# Designing a nanobody against HPr, swap by swap

The target is the phosphocarrier protein HPr from an unclassified Planctomycetota organism.

Target sequence: MEAKAVVQSAQGLHVRPARIVWENARRFDAEIRIRKGHRDFDVKSIFDIMELDAAKGTELTVRARGADAKKAVNVLVGLIGTDLDAVP

Starting nanobody, numbered sequentially along the chain: QVQLQESGGGLVQPGGSLRLSCAASGFTFSDYAIGWFRQAPGKEREFVAASNWSDGSTNYADSVKGRFTISTDNAKNTVYLQMNSLNSGDTAVYYCAADLGGFAKDTGPHFYLYWGQGTQVTVSS

Predicted structure:
Amino acid sequence: MEAKAVVQSAQGLHVRPARIVWENARRFDAEIRIRKGHRDFDVKSIFDIMELDAAKGTELTVRARGADAKKAVNVLVGLIGTDLDAVP
Amino acid sequence: QVQLQESGGGLVQPGGSLRLSCAASGFTFSDYAIGWFRQAPGKEREFVAASNWSDGSTNYADSVKGRFTISTDNAKNTVYLQMNSLNSGDTAVYYCAADLGGFAKDTGPHFYLYWGQGTQVTVSS
Repeated sequence: MEAKAVVQSAQGLHVRPARIVWENARRFDAEIRIRKGHRDFDVKSIFDIMELDAAKGTELTVRARGADAKKAVNVLVGLIGTDLDAVP
Repeated sequence: QVQLQESGGGLVQPGGSLRLSCAASGFTFSDYAIGWFRQAPGKEREFVAASNWSDGSTNYADSVKGRFTISTDNAKNTVYLQMNSLNSGDTAVYYCAADLGGFAKDTGPHFYLYWGQGTQVTVSS
């Protein structure tokens, strides 16, 4: 399962938005990866998600495999496409 | 644009009842969980209740079990919180929120992406 998203968090996927994505990813029974350019990141690895550090406007490809793959892709695309710094 | 709007707050005496409404616009409550949170002055937002729209699962904070009931109206894209036997500890701003993950058992506000602006509930004699 695969879909694209454009980062909408005003300061990119820095510490707080990255943690929100990581915590949500852990809820799903799926392997979840994000591709930025030619780099590939495991969304369930806190080290990978912090290194991702994608700026606002960056196009990412979200991929998932497993029982929850479709839901995981839909939720993560929604998170990436939201300004997470504006969420309380 | 997804928006949530709460209504139904007000002033009520101890032992009284109120029904809060949460109307959604910009999406339908398909696979989301819809939750109610509350915040008293100087305190953090506290989970109250949640329901998954698709499977009907519910979750309640212990402090409101047996007094509060969450329900849904699919045709109106609206979630209700019936609050009975209110006491002064229930005084707070009540927020409606949506969790795209849909897990009603998860109580963390960080799972909730969309939030309403809140409605004030005041319980006083």

All structures and binding effects here are computed estimates, and none has been tested in the lab.

## L113K

The first candidate puts lysine at the nanobody's L113, a CDR3 leucine that rests against the target's L79 and T82. With L113K in place, predicted binding is far weaker than for the starting design, which remains the running best.

No reliable bound arrangement emerges. The likely problem is a charged group pushed against a largely nonpolar surface.

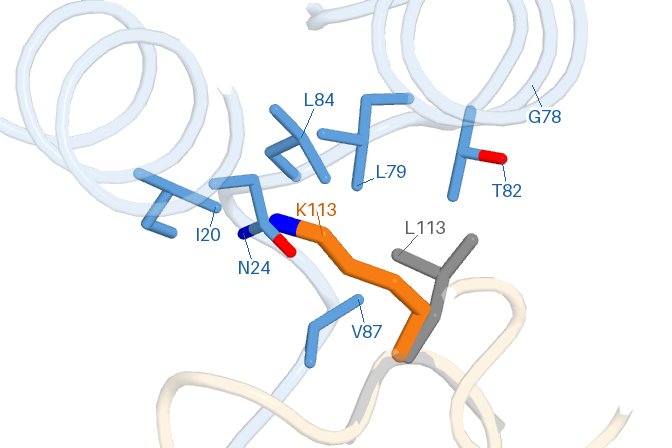
L113K laid onto the earlier pose near target L79 and T82, with the old side chain gray, the new one orange and target residues blue. Each close-up shows one of several predicted models, with close polar atoms joined by dashes; a bond that most other predictions lack is treated as absent in the text.

## L100D

Also in CDR3, L100 leans on the target's V75, and this candidate makes it aspartate. Swapped into the running best, L100D severely impairs predicted binding.

The model cannot place this nanobody with confidence. Aspartate is costly to strip of water, and a valine probably offers nothing in return.

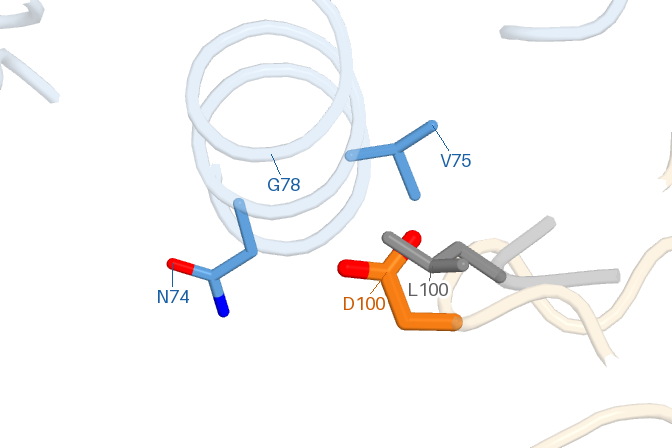
L100D laid onto the earlier pose, near target N74, V75 and G78.

## G108R

G108, a CDR3 glycine with no consistent target contact, becomes arginine. The nanobody with G108R is a stronger predicted hit and takes over as the running best.

R108 makes no consistent contact either, but the pose shifts. The nanobody's F29 now meets target G78, its L100 meets L79, and its Y114 meets V87. Its R45 leaves target P88, its G101 loses a backbone hydrogen bond to K71, and its D106 stops packing against R27 while keeping their salt bridge. The benefit may be indirect, since replacing a flexible glycine can change the shapes a loop prefers.

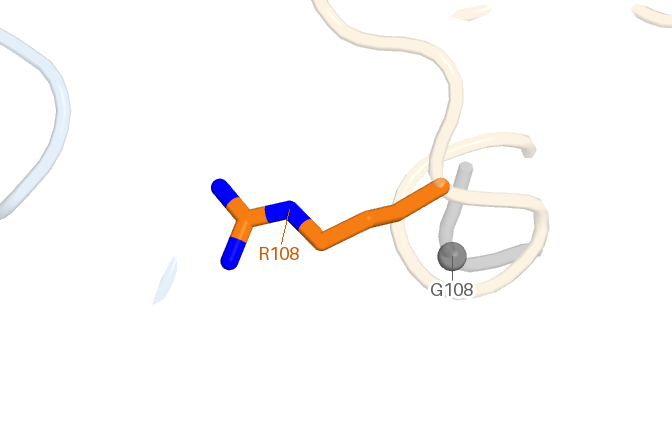
G108R, with no target residue close enough to draw.

## L100D on the G108R background

In the shifted pose, the nanobody's L100 sits against target L79. Should it become aspartate here, recognition of the target is expected to deteriorate sharply.

Again there is no trustworthy pose. The leucine's partner has changed but is still hydrophobic, so the same objection to a charge plausibly applies.

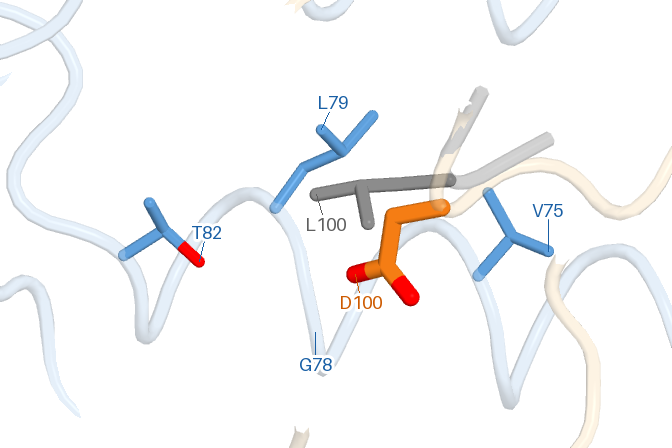
L100D laid onto the earlier pose, near target V75, G78, L79 and T82.

## D106E

The CDR3 residue D106 forms a salt bridge with the target's R27. Glutamate keeps the charge and adds a methylene. With D106E in place, modeled binding is weaker than for the running best, so aspartate stays.

The bridge survives, but other contacts move. The nanobody's F29 picks up target N74, its D31 pairs with K71, and its L113 meets L79, while L100 loses target L79 and Y114 loses V87. Perhaps the longer side chain holds R27 only by nudging the rest into a poorer fit.

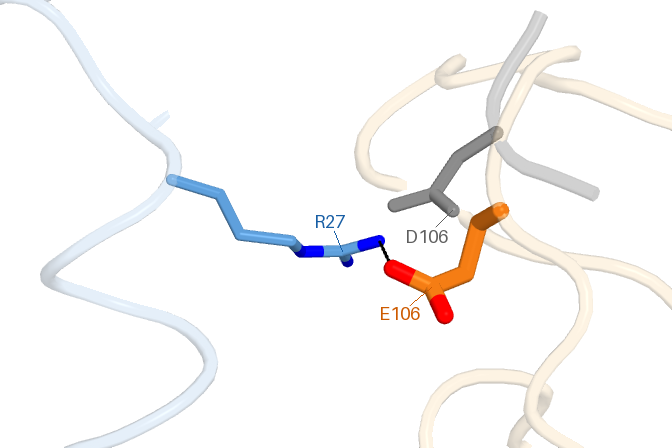
D106E beside target R27.

## L113W

The nanobody's L113, now touching target I20 and V87, is exchanged for tryptophan. Introduced into the running best, L113W greatly impairs predicted binding.

The complex has no dependable pose. Hydrophobicity alone is evidently not enough, and the large, rigid indole may not fit where leucine does.

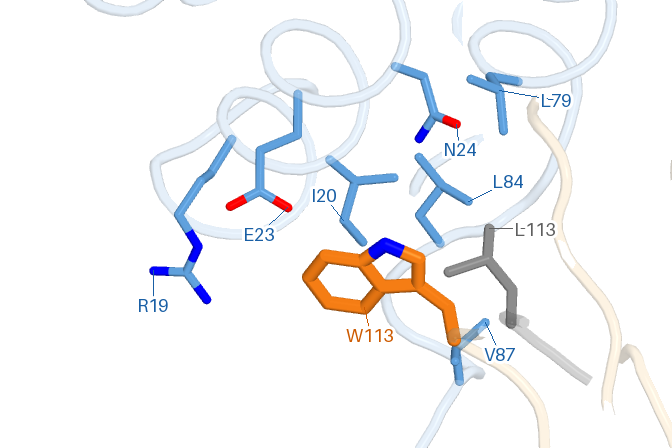
L113W among target residues including I20, L79, L84 and V87.

## L100P

This candidate places proline at the nanobody's L100, which contacts target L79. The L100P nanobody is a stronger predicted hit than the running best, and the swap is carried forward.

P100 keeps the contact with target L79, and the nanobody's F29 now reaches that leucine too. Unlike aspartate, proline preserves a nonpolar surface. Its ring also restricts the backbone, which may help hold CDR3 in a suitable shape.

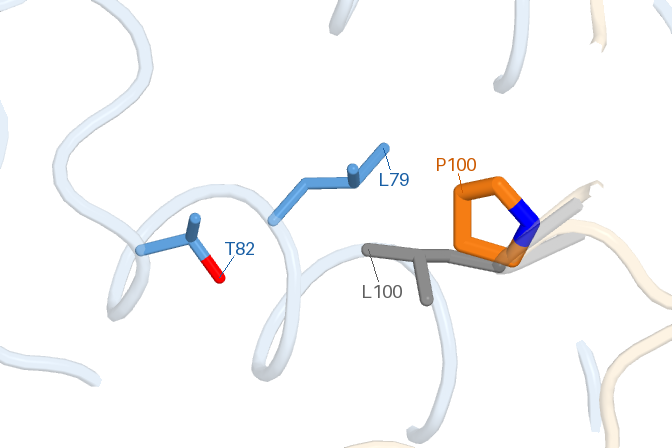
L100P beside target L79 and T82.

## L113K on the G108R and L100P background

The nanobody's L113 now lies against target V87. Should lysine replace it in this setting, predicted recognition will fall steeply.

As before, the model finds no convincing placement. Leucine's contacts have drifted, but its surroundings remain hydrophobic and probably no kinder to a charge.

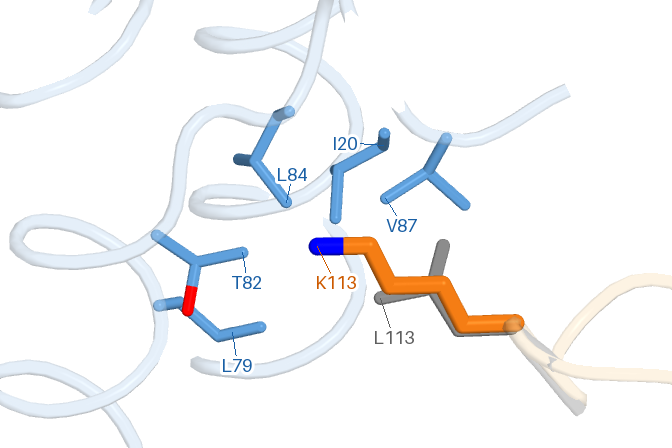
L113K laid onto the earlier pose, near target I20, L79, L84 and V87.

## D106Q

Glutamine, polar but neutral, replaces the nanobody's D106, the salt-bridge partner of target R27. With D106Q in place, computed binding is much weaker than for the running best.

Q106 only grazes R27. Glutamine is about the size of glutamate, which kept the bridge and cost less, so the missing negative charge is the likeliest cause.

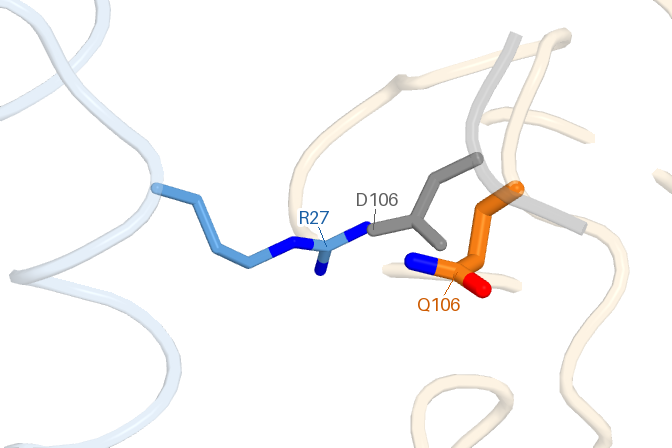
D106Q beside target R27.

## G101P

G101 in CDR3 brushes the target's N24, R27, F28, K71 and V75. Swapping it to proline in the running best badly impairs modeled binding.

No clear pose results. Glycine can fit tight spaces and adopt backbone angles that proline cannot, and either may matter here. Proline's success at the neighboring position does not transfer.

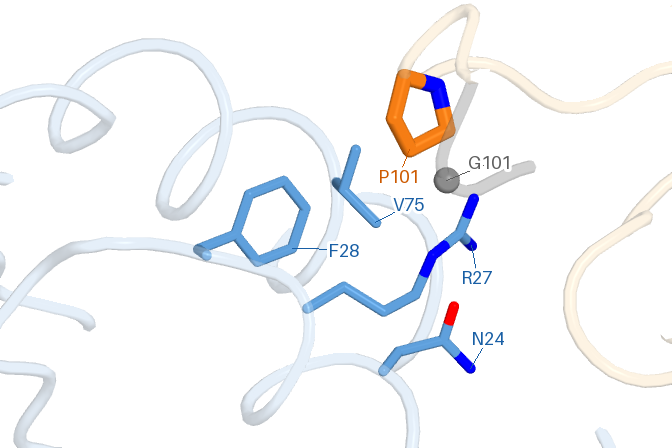
G101P near target N24, R27, F28 and V75.

## F103Y

F103 in CDR3 lies against target R27 and F28, and tyrosine adds a hydroxyl to its ring. The nanobody with F103Y is a far weaker predicted hit than the running best.

Y103 keeps both partners and adds target K71. Elsewhere, the nanobody's L113 trades target V87 for I20, and its F29 loses L79. These modest changes do not explain so large a drop, though the hydroxyl may be awkward to accommodate.

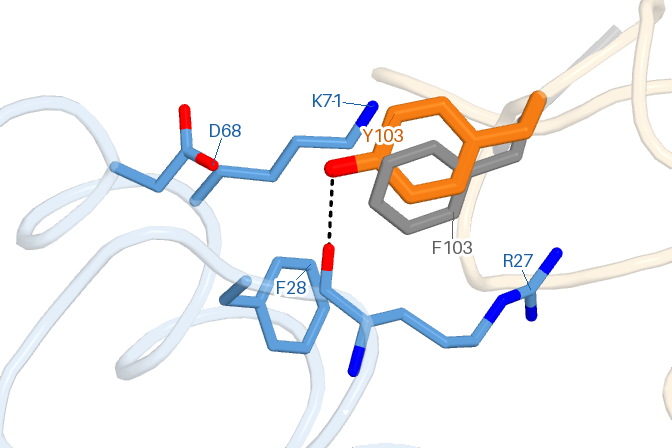
F103Y near target R27, F28, D68 and K71.

## F111S

F111, another CDR3 aromatic, covers the target's E23 and R27. Should it shrink to serine, recognition is predicted to deteriorate greatly.

S111 hardly reaches R27. The nanobody's H110 stops packing on target E23 and its F29 leaves L79, although its G101 regains the backbone hydrogen bond to K71. Charged side chains have nonpolar stems, and a broad ring probably covers them in a way serine cannot.

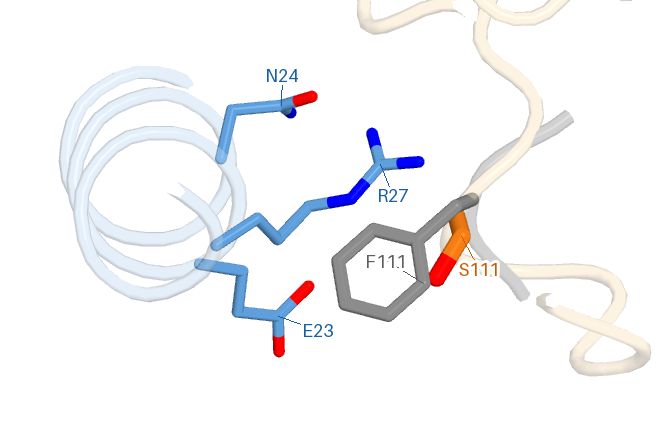
F111S near target E23, N24 and R27.

## F29I

Over in CDR1, F29 touches the target's G78 and L79, and this candidate makes it isoleucine. With F29I in place, predicted binding is stronger, giving a new running best.

I29 has no consistent target contact, while the nanobody's F103 gains one with target K71. The contacts do not really account for the improvement. Possibly removing the ring lets CDR3 settle more comfortably.

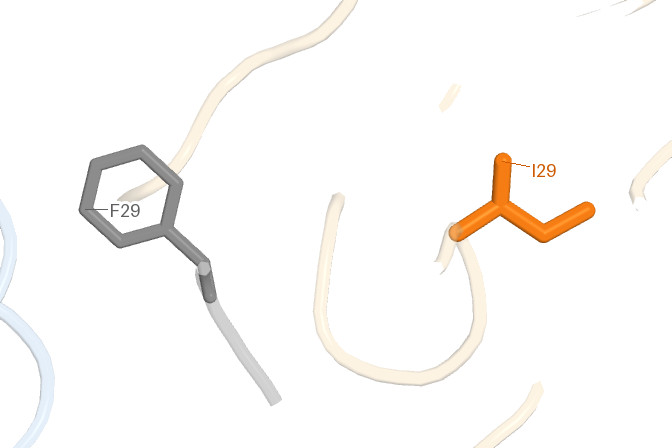
F29I with the old binder laid onto the new pose and no target residue close enough to draw.

## D106S

The nanobody's D106, still paired with target R27, now becomes serine. Made in the running best, D106S strongly impairs computed binding.

The model cannot settle on a pose. Both neutral replacements fare worse than glutamate did, suggesting that charge matters most here and that aspartate's length refines the fit.

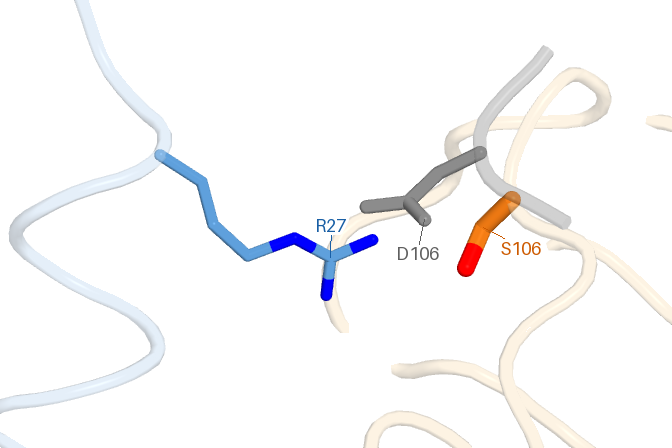
D106S near target R27.

## F103D

The nanobody's F103 now contacts target R27, F28 and K71, and aspartate takes its place. The F103D nanobody is a much weaker predicted hit than the running best.

D103 holds no lasting contact, despite the basic residues nearby. Taken with the tyrosine result, this suggests the site prefers a plain, nonpolar ring to either a hydroxyl or a complementary charge.

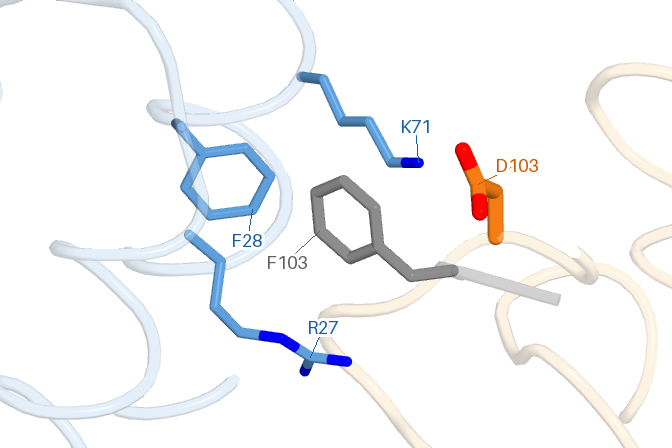
F103D near target R27, F28 and K71.

## L113P

Proline is tried at the nanobody's L113, which rests on target V87. Should L113P be made, modeled recognition will deteriorate drastically.

No credible pose appears. Proline has less reach than leucine and may distort the end of CDR3. With lysine and tryptophan also losing, this position seems to need a medium-sized hydrophobic side chain on an unstrained backbone.

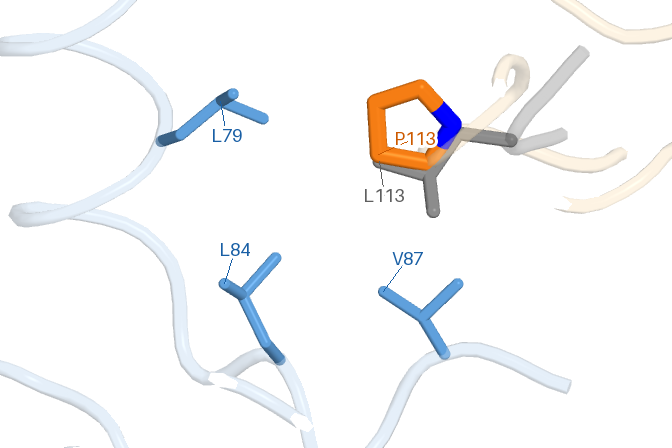
L113P near target L79, L84 and V87.

## H110I

H110 in CDR3 both hydrogen-bonds to and lies against the target's E23. Its replacement is isoleucine. With H110I in place, predicted binding is stronger than for the running best, and the swap is kept.

I110 gives up the hydrogen bond but packs across target R19, I20 and E23. The nanobody's R108 now forms a salt bridge with E23, though it also comes close to the like-charged R19. The nanobody's F111 adds target N24, while its F103 loses K71 and its Y114 loses V87. Broader nonpolar coverage of the helix, with arginine taking over as E23's polar partner, probably outweighs the losses.

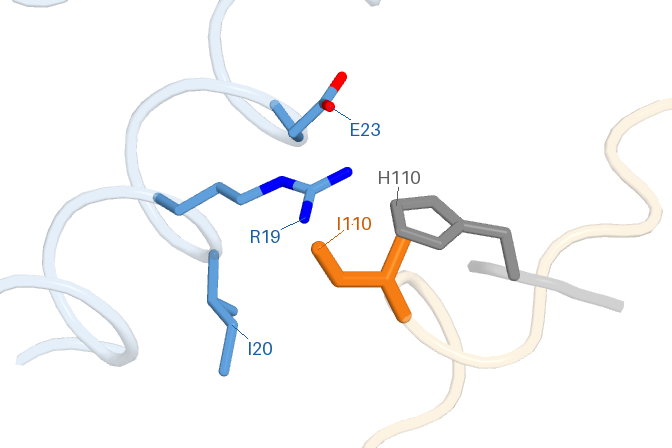
H110I against target R19, I20 and E23.

## P100D

The nanobody's P100, whose backbone now hydrogen-bonds to target K71, becomes aspartate. Swapped into the running best, P100D severely impairs predicted binding.

The pose is once more uncertain. Aspartate loses whether it replaces leucine or proline, which points to a poorly placed charge rather than just lost rigidity.

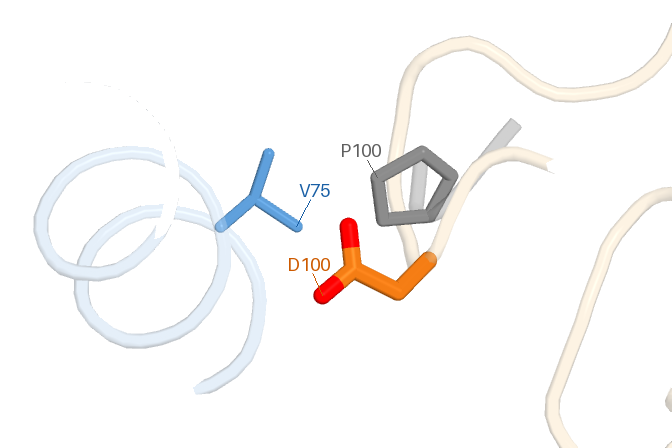
P100D laid onto the earlier pose, near target V75.

## What this target wants

The best design overall carries F29I, L100P, G108R and H110I. It has a confidently modeled interface and is predicted to bind far better than the starting nanobody.

Final sequence: QVQLQESGGGLVQPGGSLRLSCAASGFTISDYAIGWFRQAPGKEREFVAASNWSDGSTNYADSVKGRFTISTDNAKNTVYLQMNSLNSGDTAVYYCAADPGGFAKDTRPIFYLYWGQGTQVTVSS

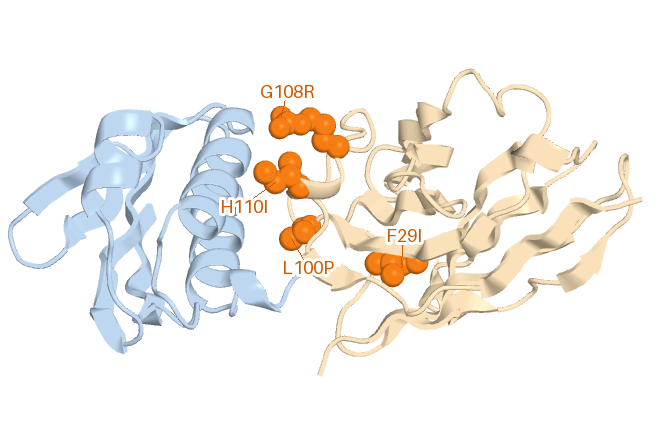
The final complex, with the target pale blue, the nanobody pale orange and the side chains that differ from the start as orange spheres.

The predictions favor an interface carried by CDR3 and centered on the target's R27. The nanobody's D99 and D106 both form salt bridges to it, and at 106 aspartate is preferred to glutamate and strongly preferred to neutral residues. Phenylalanines flank this arginine, with F103 also on target F28, and F111 also on target E23 and N24.

Farther along that helix, the models favor isoleucine at nanobody position 110, against target R19, I20 and E23, alongside R108 pairing with E23. Position 113 suits leucine, which meets target L79 and V87. Proline is favored at 100, glycine at 101, and isoleucine over phenylalanine at 29. Backbone hydrogen bonds from the nanobody's D31 and P100 to target K71, and framework W115 against target P88, complete the interface, although D31, D99 and W115 were never varied.

The predictions argue against aspartate at nanobody position 100, proline at 101, and lysine, tryptophan or proline at 113. They also disfavor removing the charge at 106, or giving up the plain aromatic rings at 103 and 111 for the polar alternatives tried.